User: The site I am looking at has a single histidine, on a helix near the end of an ArsR family transcriptional regulator. How does this 71-residue minibinder sit against it?

Target: MNIQELEKNSENAANFLKLLASGPRLLILCQLVEGEQNVGTLAERTGLRMTTVSQHMALMRAQSVVSTRRDGTTIYYSLASPIVEEVLAVLHKGFCE

Starting binder: MSSLAFIFNLIYRAFRRRGDPAIIRERLADARRIARRDGKLHIWRRFARLVRGGRLTEAEHRRALREVAAQ

This is the structural model for those sequences.
């Protein structure tokens, strides 16, 4: 890997980490480990306001961290990044066990 | 959600996507350590057998989660 590729990869990794550097976003992501959920359920389970959850979901969807499935008027969010799952496993082991 | 349930969910997600077997093995080992600590090795043994045999269904995954929560 040459220096230009290393610098590009480090910027991508840093931007990814910045997306995860949010207590509210980590809470939402941990809830999604259980399976897909809509914004109302996520808000209820995290204690966050629905508007706050929606804003975080928009940010995470833009970076392909979560994906959506539409069922009528309801949108379900799910984890879409195996890398995020591995980070959650590491964080859970370090902070929650 | 308990630590065992959390890791069972991650294993199931990796299993469903036919993920890296090494990652699944590592998560199964982590789950075993937690199950031993929590007195739930019998639940872990059934779950691990299903994973290793390629027979882990959504129903069996949900059953394992219910059993973890019941103890």
């Amino acid at each position: 890997m040459n220096i230009q590729e290393l610098e590009k990869n480090s910027e991508n990794a840093a931007n990814f980490l910045k997306l995860l550097a949010s207590g509210p976003r980590l809470l939402i992501l941990c809830q999604l480990v259980e399976g897909e959920q809509n914004v109302g359920t996520l808000a209820e389970r995290t204690g966050l306001r629905m508007t706050t959850v929606s804003q975080h979901m928009a940010l995470m969807r833009a970076q392909s961290v979560v994906s959506t499935r539409r069922d009528g008027t309801t949108i379900y969010y799910s984890l879409a990044s195996p890398i995020v799952e591995e980070v959650l496993a590491v964080l859970h082991k370090g902070f929650c066990e | 959600m308990s630590s065992l349930a959390f890791i069972f969910n991650l294993i199931y997600r990796a299993f469903r996507r036919r993920g890296d077997p090494a990652i699944i093995r590592e998560r199964l080992a982590d789950a075993r350590r937690i199950a031993r600590r929590d007195g739930k090795l019998h639940i872990w043994r059934r779950f691990a057998r299903l994973v290793r045999g390629g027979r882990l269904t959504e129903a069996e995954h949900r059953r394992a989660l219910r059993e973890v929560a019941a103890q």

Expert: All structures and outcomes here are computed by a model, with nothing measured experimentally. That histidine is the target's H92. Binder helix 1 lays F6 against it, sets L10 on target V33, E85 and A89, and reaches E85 with R13 and R17. Binder helix 2 pairs D30 with target K93 and R33 with target E97.

User: Taking the best design so far as each round's parent, what does R33Q do to the binder?

Expert: It is expected to reduce affinity sharply. Binder R33 forms a salt bridge with target E97, despite lying near the like-charged K93. Neutral glutamine makes no steady contact, so losing the bridge probably outweighs any relief from repulsion.

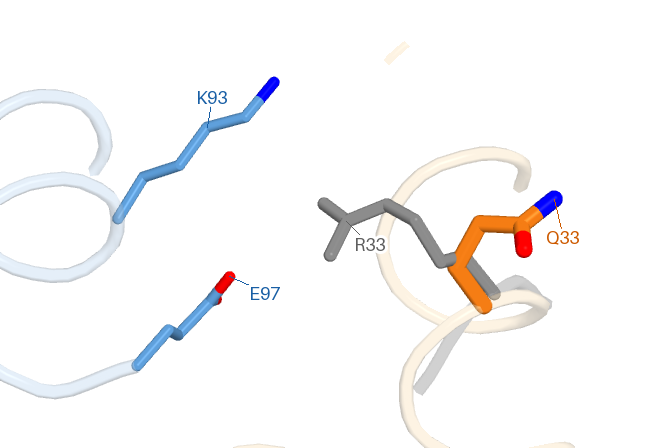
R33Q beside target K93 and E97, with the old side chain gray, the new one orange and target residues blue. In every panel, a dashed line is a polar contact in that particular model; some don't hold up in repeat predictions, and the text doesn't count them.

User: And L10M, on helix 1?

Expert: This variant scores far below the parent. Leucine touches target V33, E85 and A89, while methionine misses A89. Both are hydrophobic, so leucine's branched shape may be what fits.

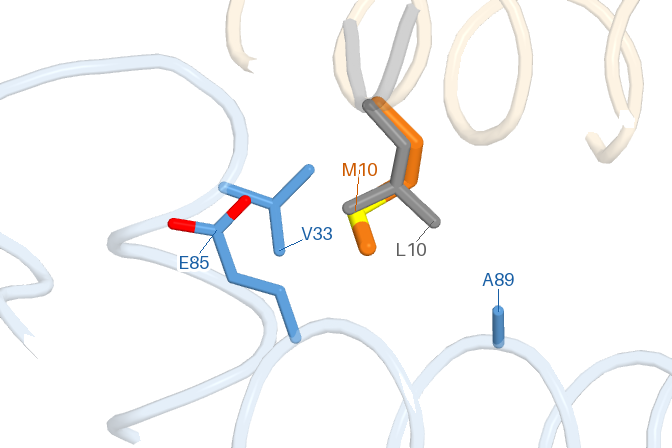
L10M with target V33, E85 and A89.

User: What about R33A?

Expert: A much weaker binder is expected. Alanine has neither the reach nor the charge to pair with target E97, and it holds no lasting contact.

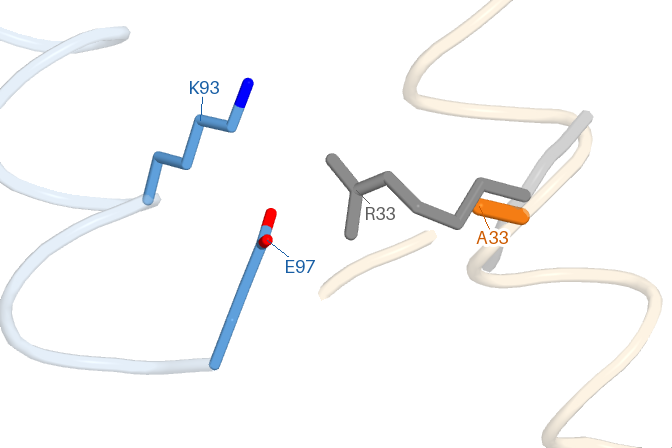
R33A with target K93 and E97.

User: How does S3E fare, at the start of helix 1?

Expert: It is predicted to be very harmful. Serine only grazes target H92, C96 and E97, and with glutamate the binder cannot be placed reliably. A larger, negative side chain near E97 may be repelled, though no dependable structure shows this.

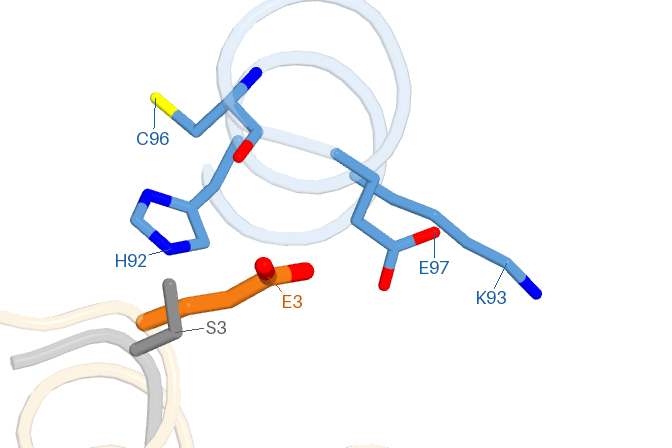
S3E with target H92, K93, C96 and E97.

User: What happens with R33T?

Expert: It scores well below the parent. Threonine, short and uncharged, also gives up the bridge to target E97. Three replacements sharing that loss suggest the position needs a long, positive side chain.

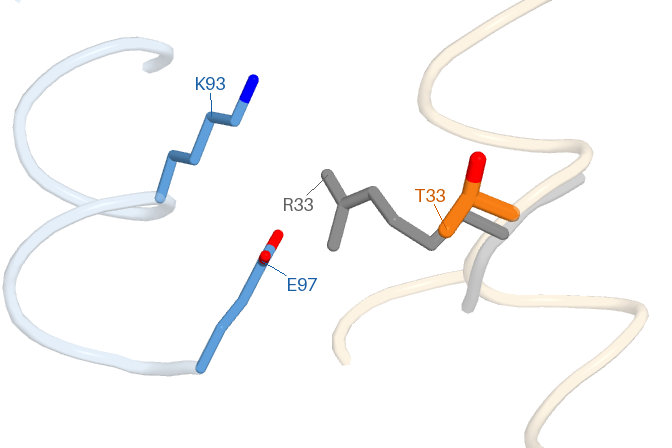
R33T with target K93 and E97.

User: F6Y adds a hydroxyl to the ring. What follows?

Expert: Affinity is expected to fall steeply. Binder F6 nestles among target C30, V33, L88 and H92, whereas the tyrosine variant has no trustworthy pose. This largely nonpolar pocket may accommodate a hydroxyl poorly.

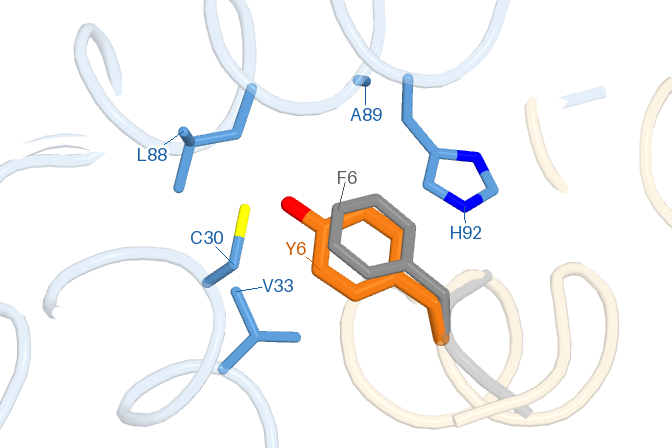
F6Y, laid onto the parent's pose, with target C30, V33, L88, A89 and H92.

User: What about I34V, on helix 2?

Expert: The variant is expected to be a stronger binder, and it becomes the parent. Valine is one carbon smaller but rests against target E97 just as isoleucine does, so the contacts leave the gain unexplained.

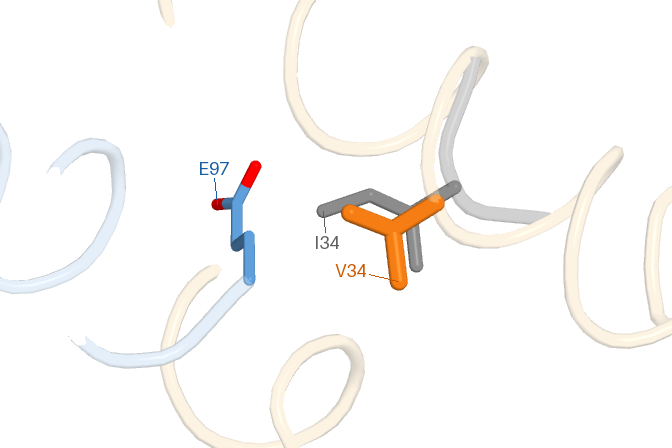
I34V with target E97.

User: And I7W, on helix 1?

Expert: It is predicted to be helpful and is carried forward alongside I34V. Isoleucine hardly reaches target E97. Tryptophan spreads over A89, H92 and K93 and hydrogen-bonds to E97, so its broad ring and NH donor probably make use of open surface. Nearby, binder S3 settles against H92, and F6 trades C30 for A89.

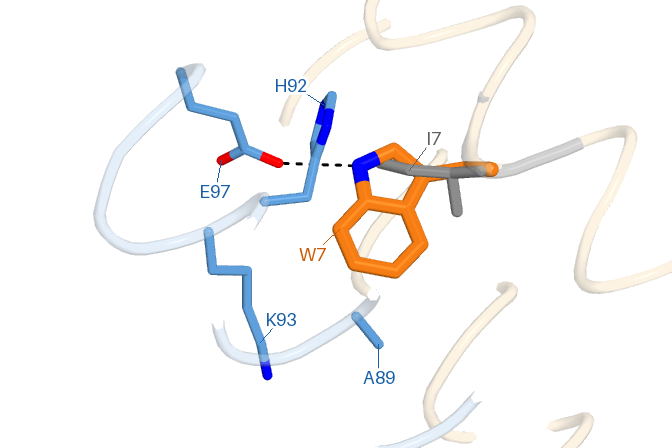
I7W with target A89, H92, K93 and E97.

User: What does R13T do to this parent?

Expert: It is expected to reduce affinity. Arginine lies against target V33, L79 and E85, hydrogen-bonds to the L79 backbone and forms a salt bridge with E85. Threonine merely brushes V33 and E85, apparently too short to stand in. Binder R17 also leaves target P82, and binder E26 comes near the like-charged E86.

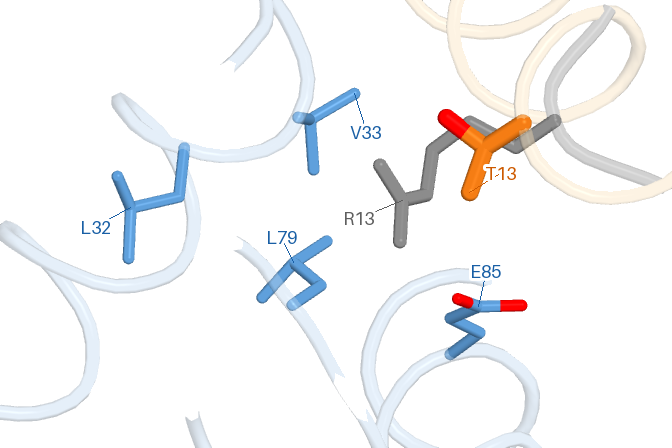
R13T with target L32, V33, L79 and E85.

User: How does F6Y behave with W7 and V34 present?

Expert: It scores below the parent, though this time it has a pose. Tyrosine keeps target V33 and H92 and hydrogen-bonds to the L88 backbone, but no longer packs against L88 or A89. Binder W7 gains packing on E97 while S3 loses it on H92. The new bond seems not to repay the lost nonpolar contact.

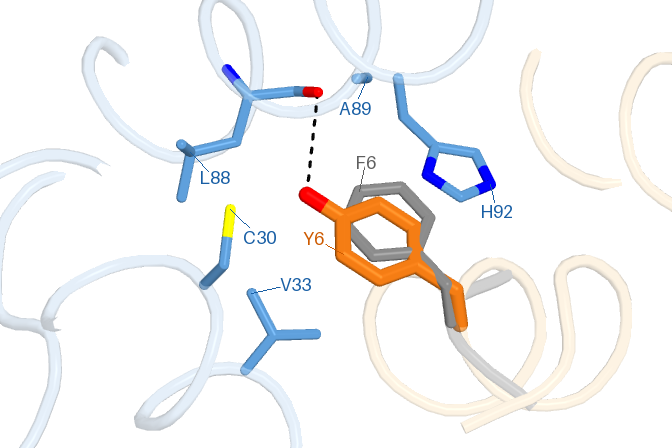
F6Y with target C30, V33, L88, A89 and H92.

User: And L10F?

Expert: This is expected to be a far weaker binder. The ring keeps target E85 and A89 but loses V33. Binder F6 comes off L88 and R17 off P82, although N9 gains E34. Like methionine, phenylalanine misses one of leucine's partners, which again points to shape.

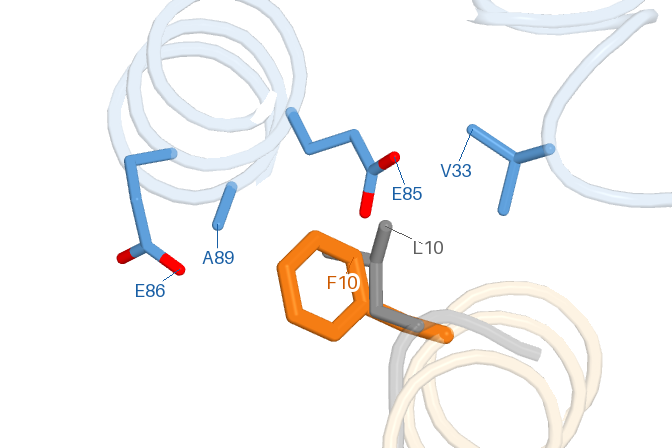
L10F with target V33, E85, E86 and A89.

User: What about I23V, on helix 2?

Expert: It is predicted to be harmless, with no clear gain, so the parent stays. Isoleucine leans on target E86 and valine only skims it, suggesting that this contact contributes little.

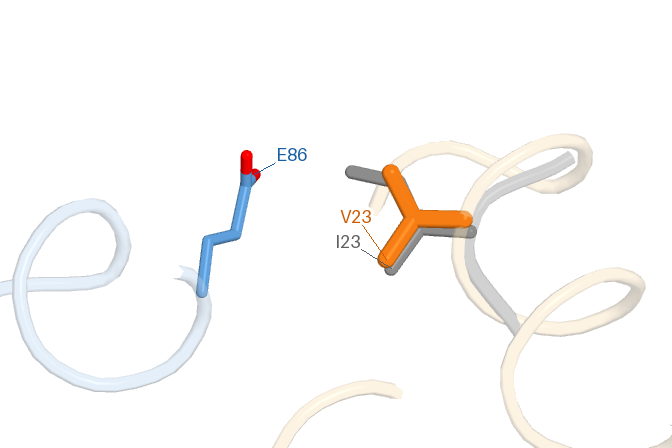
I23V with target E86.

User: What comes of W7T?

Expert: A weaker binder is expected. Threonine keeps none of tryptophan's contacts with target A89, H92, K93 and E97, and binder F6 shifts back from A89 to C30. Both isoleucine and threonine appear too small to cover this patch.

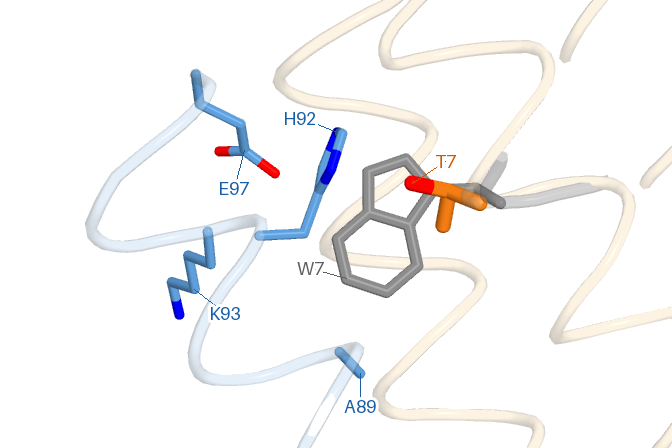
W7T with target A89, H92, K93 and E97.

User: And R27F, on helix 2?

Expert: The change is predicted to be severely harmful. In the parent, R27 forms a salt bridge with target E86 and lies against A89, close to the positive K93. With phenylalanine the binder's placement is uncertain. The lost charge or the rigid ring could be responsible.

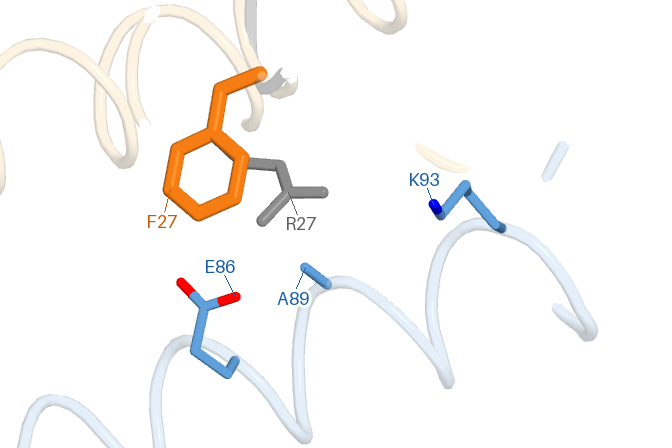
R27F, laid onto the parent's pose, with target E86, A89 and K93.

User: How about N9H, on helix 1?

Expert: It scores about level with the parent and is not kept. Histidine retains asparagine's contact with target V33 and adds E34, to no evident benefit.

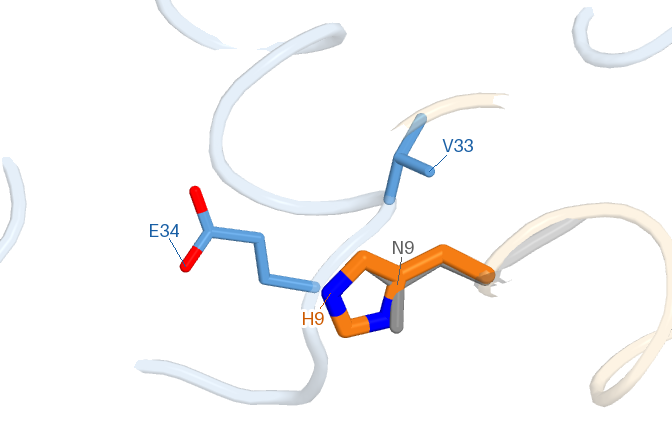
N9H with target V33 and E34.

User: And N9D?

Expert: Aspartate is expected to reduce affinity. It still touches target V33, and binder R27 even gains a salt bridge with E85, so the contacts do not account for the drop. One possibility is that a negative charge sits poorly near target E34, where neutral residues are tolerated.

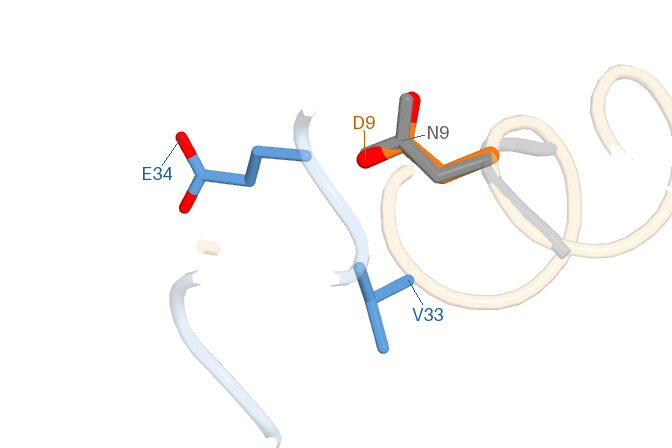
N9D with target V33 and E34.

User: What does V34Y do?

Expert: It scores far below the parent. Tyrosine still lies against target E97, but binder W7 loses its hydrogen bond to that glutamate and R33 loses its salt bridge. R27 gains a bridge to E85, evidently not enough. The bulky ring probably crowds out E97's other partners.

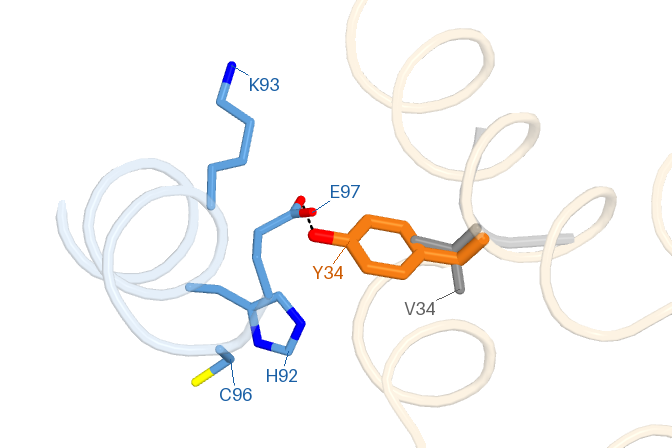
V34Y with target H92, K93, C96 and E97.

User: Which design is best overall?

Expert: The one carrying I7W+I34V. It is expected to be a much stronger binder than the starting design, and its interface is predicted with confidence.

Final binder: MSSLAFWFNLIYRAFRRRGDPAIIRERLADARRVARRDGKLHIWRRFARLVRGGRLTEAEHRRALREVAAQ

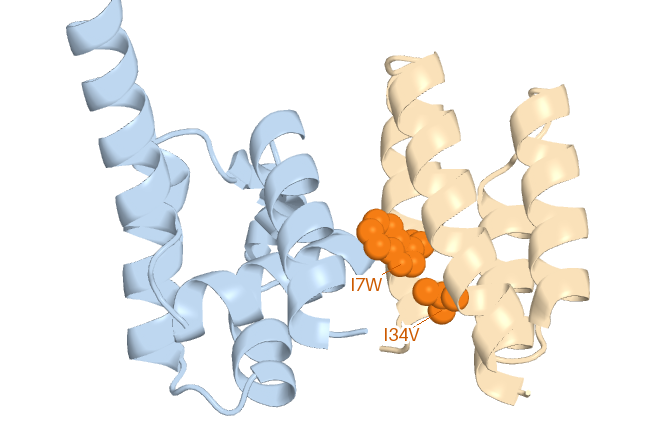
The whole final complex, with the target pale blue, the binder pale orange and the changed side chains, W7 and V34, as orange spheres.

User: So what does this target want from a binder?

Expert: The predictions favor a closely fitted hydrophobic center on helix 1. That means phenylalanine at binder position 6 against target V33, L88, A89 and H92, leucine at 10 across V33, E85 and A89, and tryptophan at 7 covering A89, H92 and K93 while donating a hydrogen bond to E97.

Around this center they favor long, positive side chains facing the target's glutamates: binder R13 with E85, R27 with E86 and R33 with E97. Binder R17 and D30 also form salt bridges, to E85 and K93, but are untested. Position 34 does best with compact valine, while 9 tolerates histidine and 23 valine.

They argue against acidic residues at binder positions 3 and 9, a hydroxyl on the ring at 6, methionine or phenylalanine at 10, a small residue at 7, a bulky ring at 34, and uncharged replacements for the arginines at 13, 27 and 33.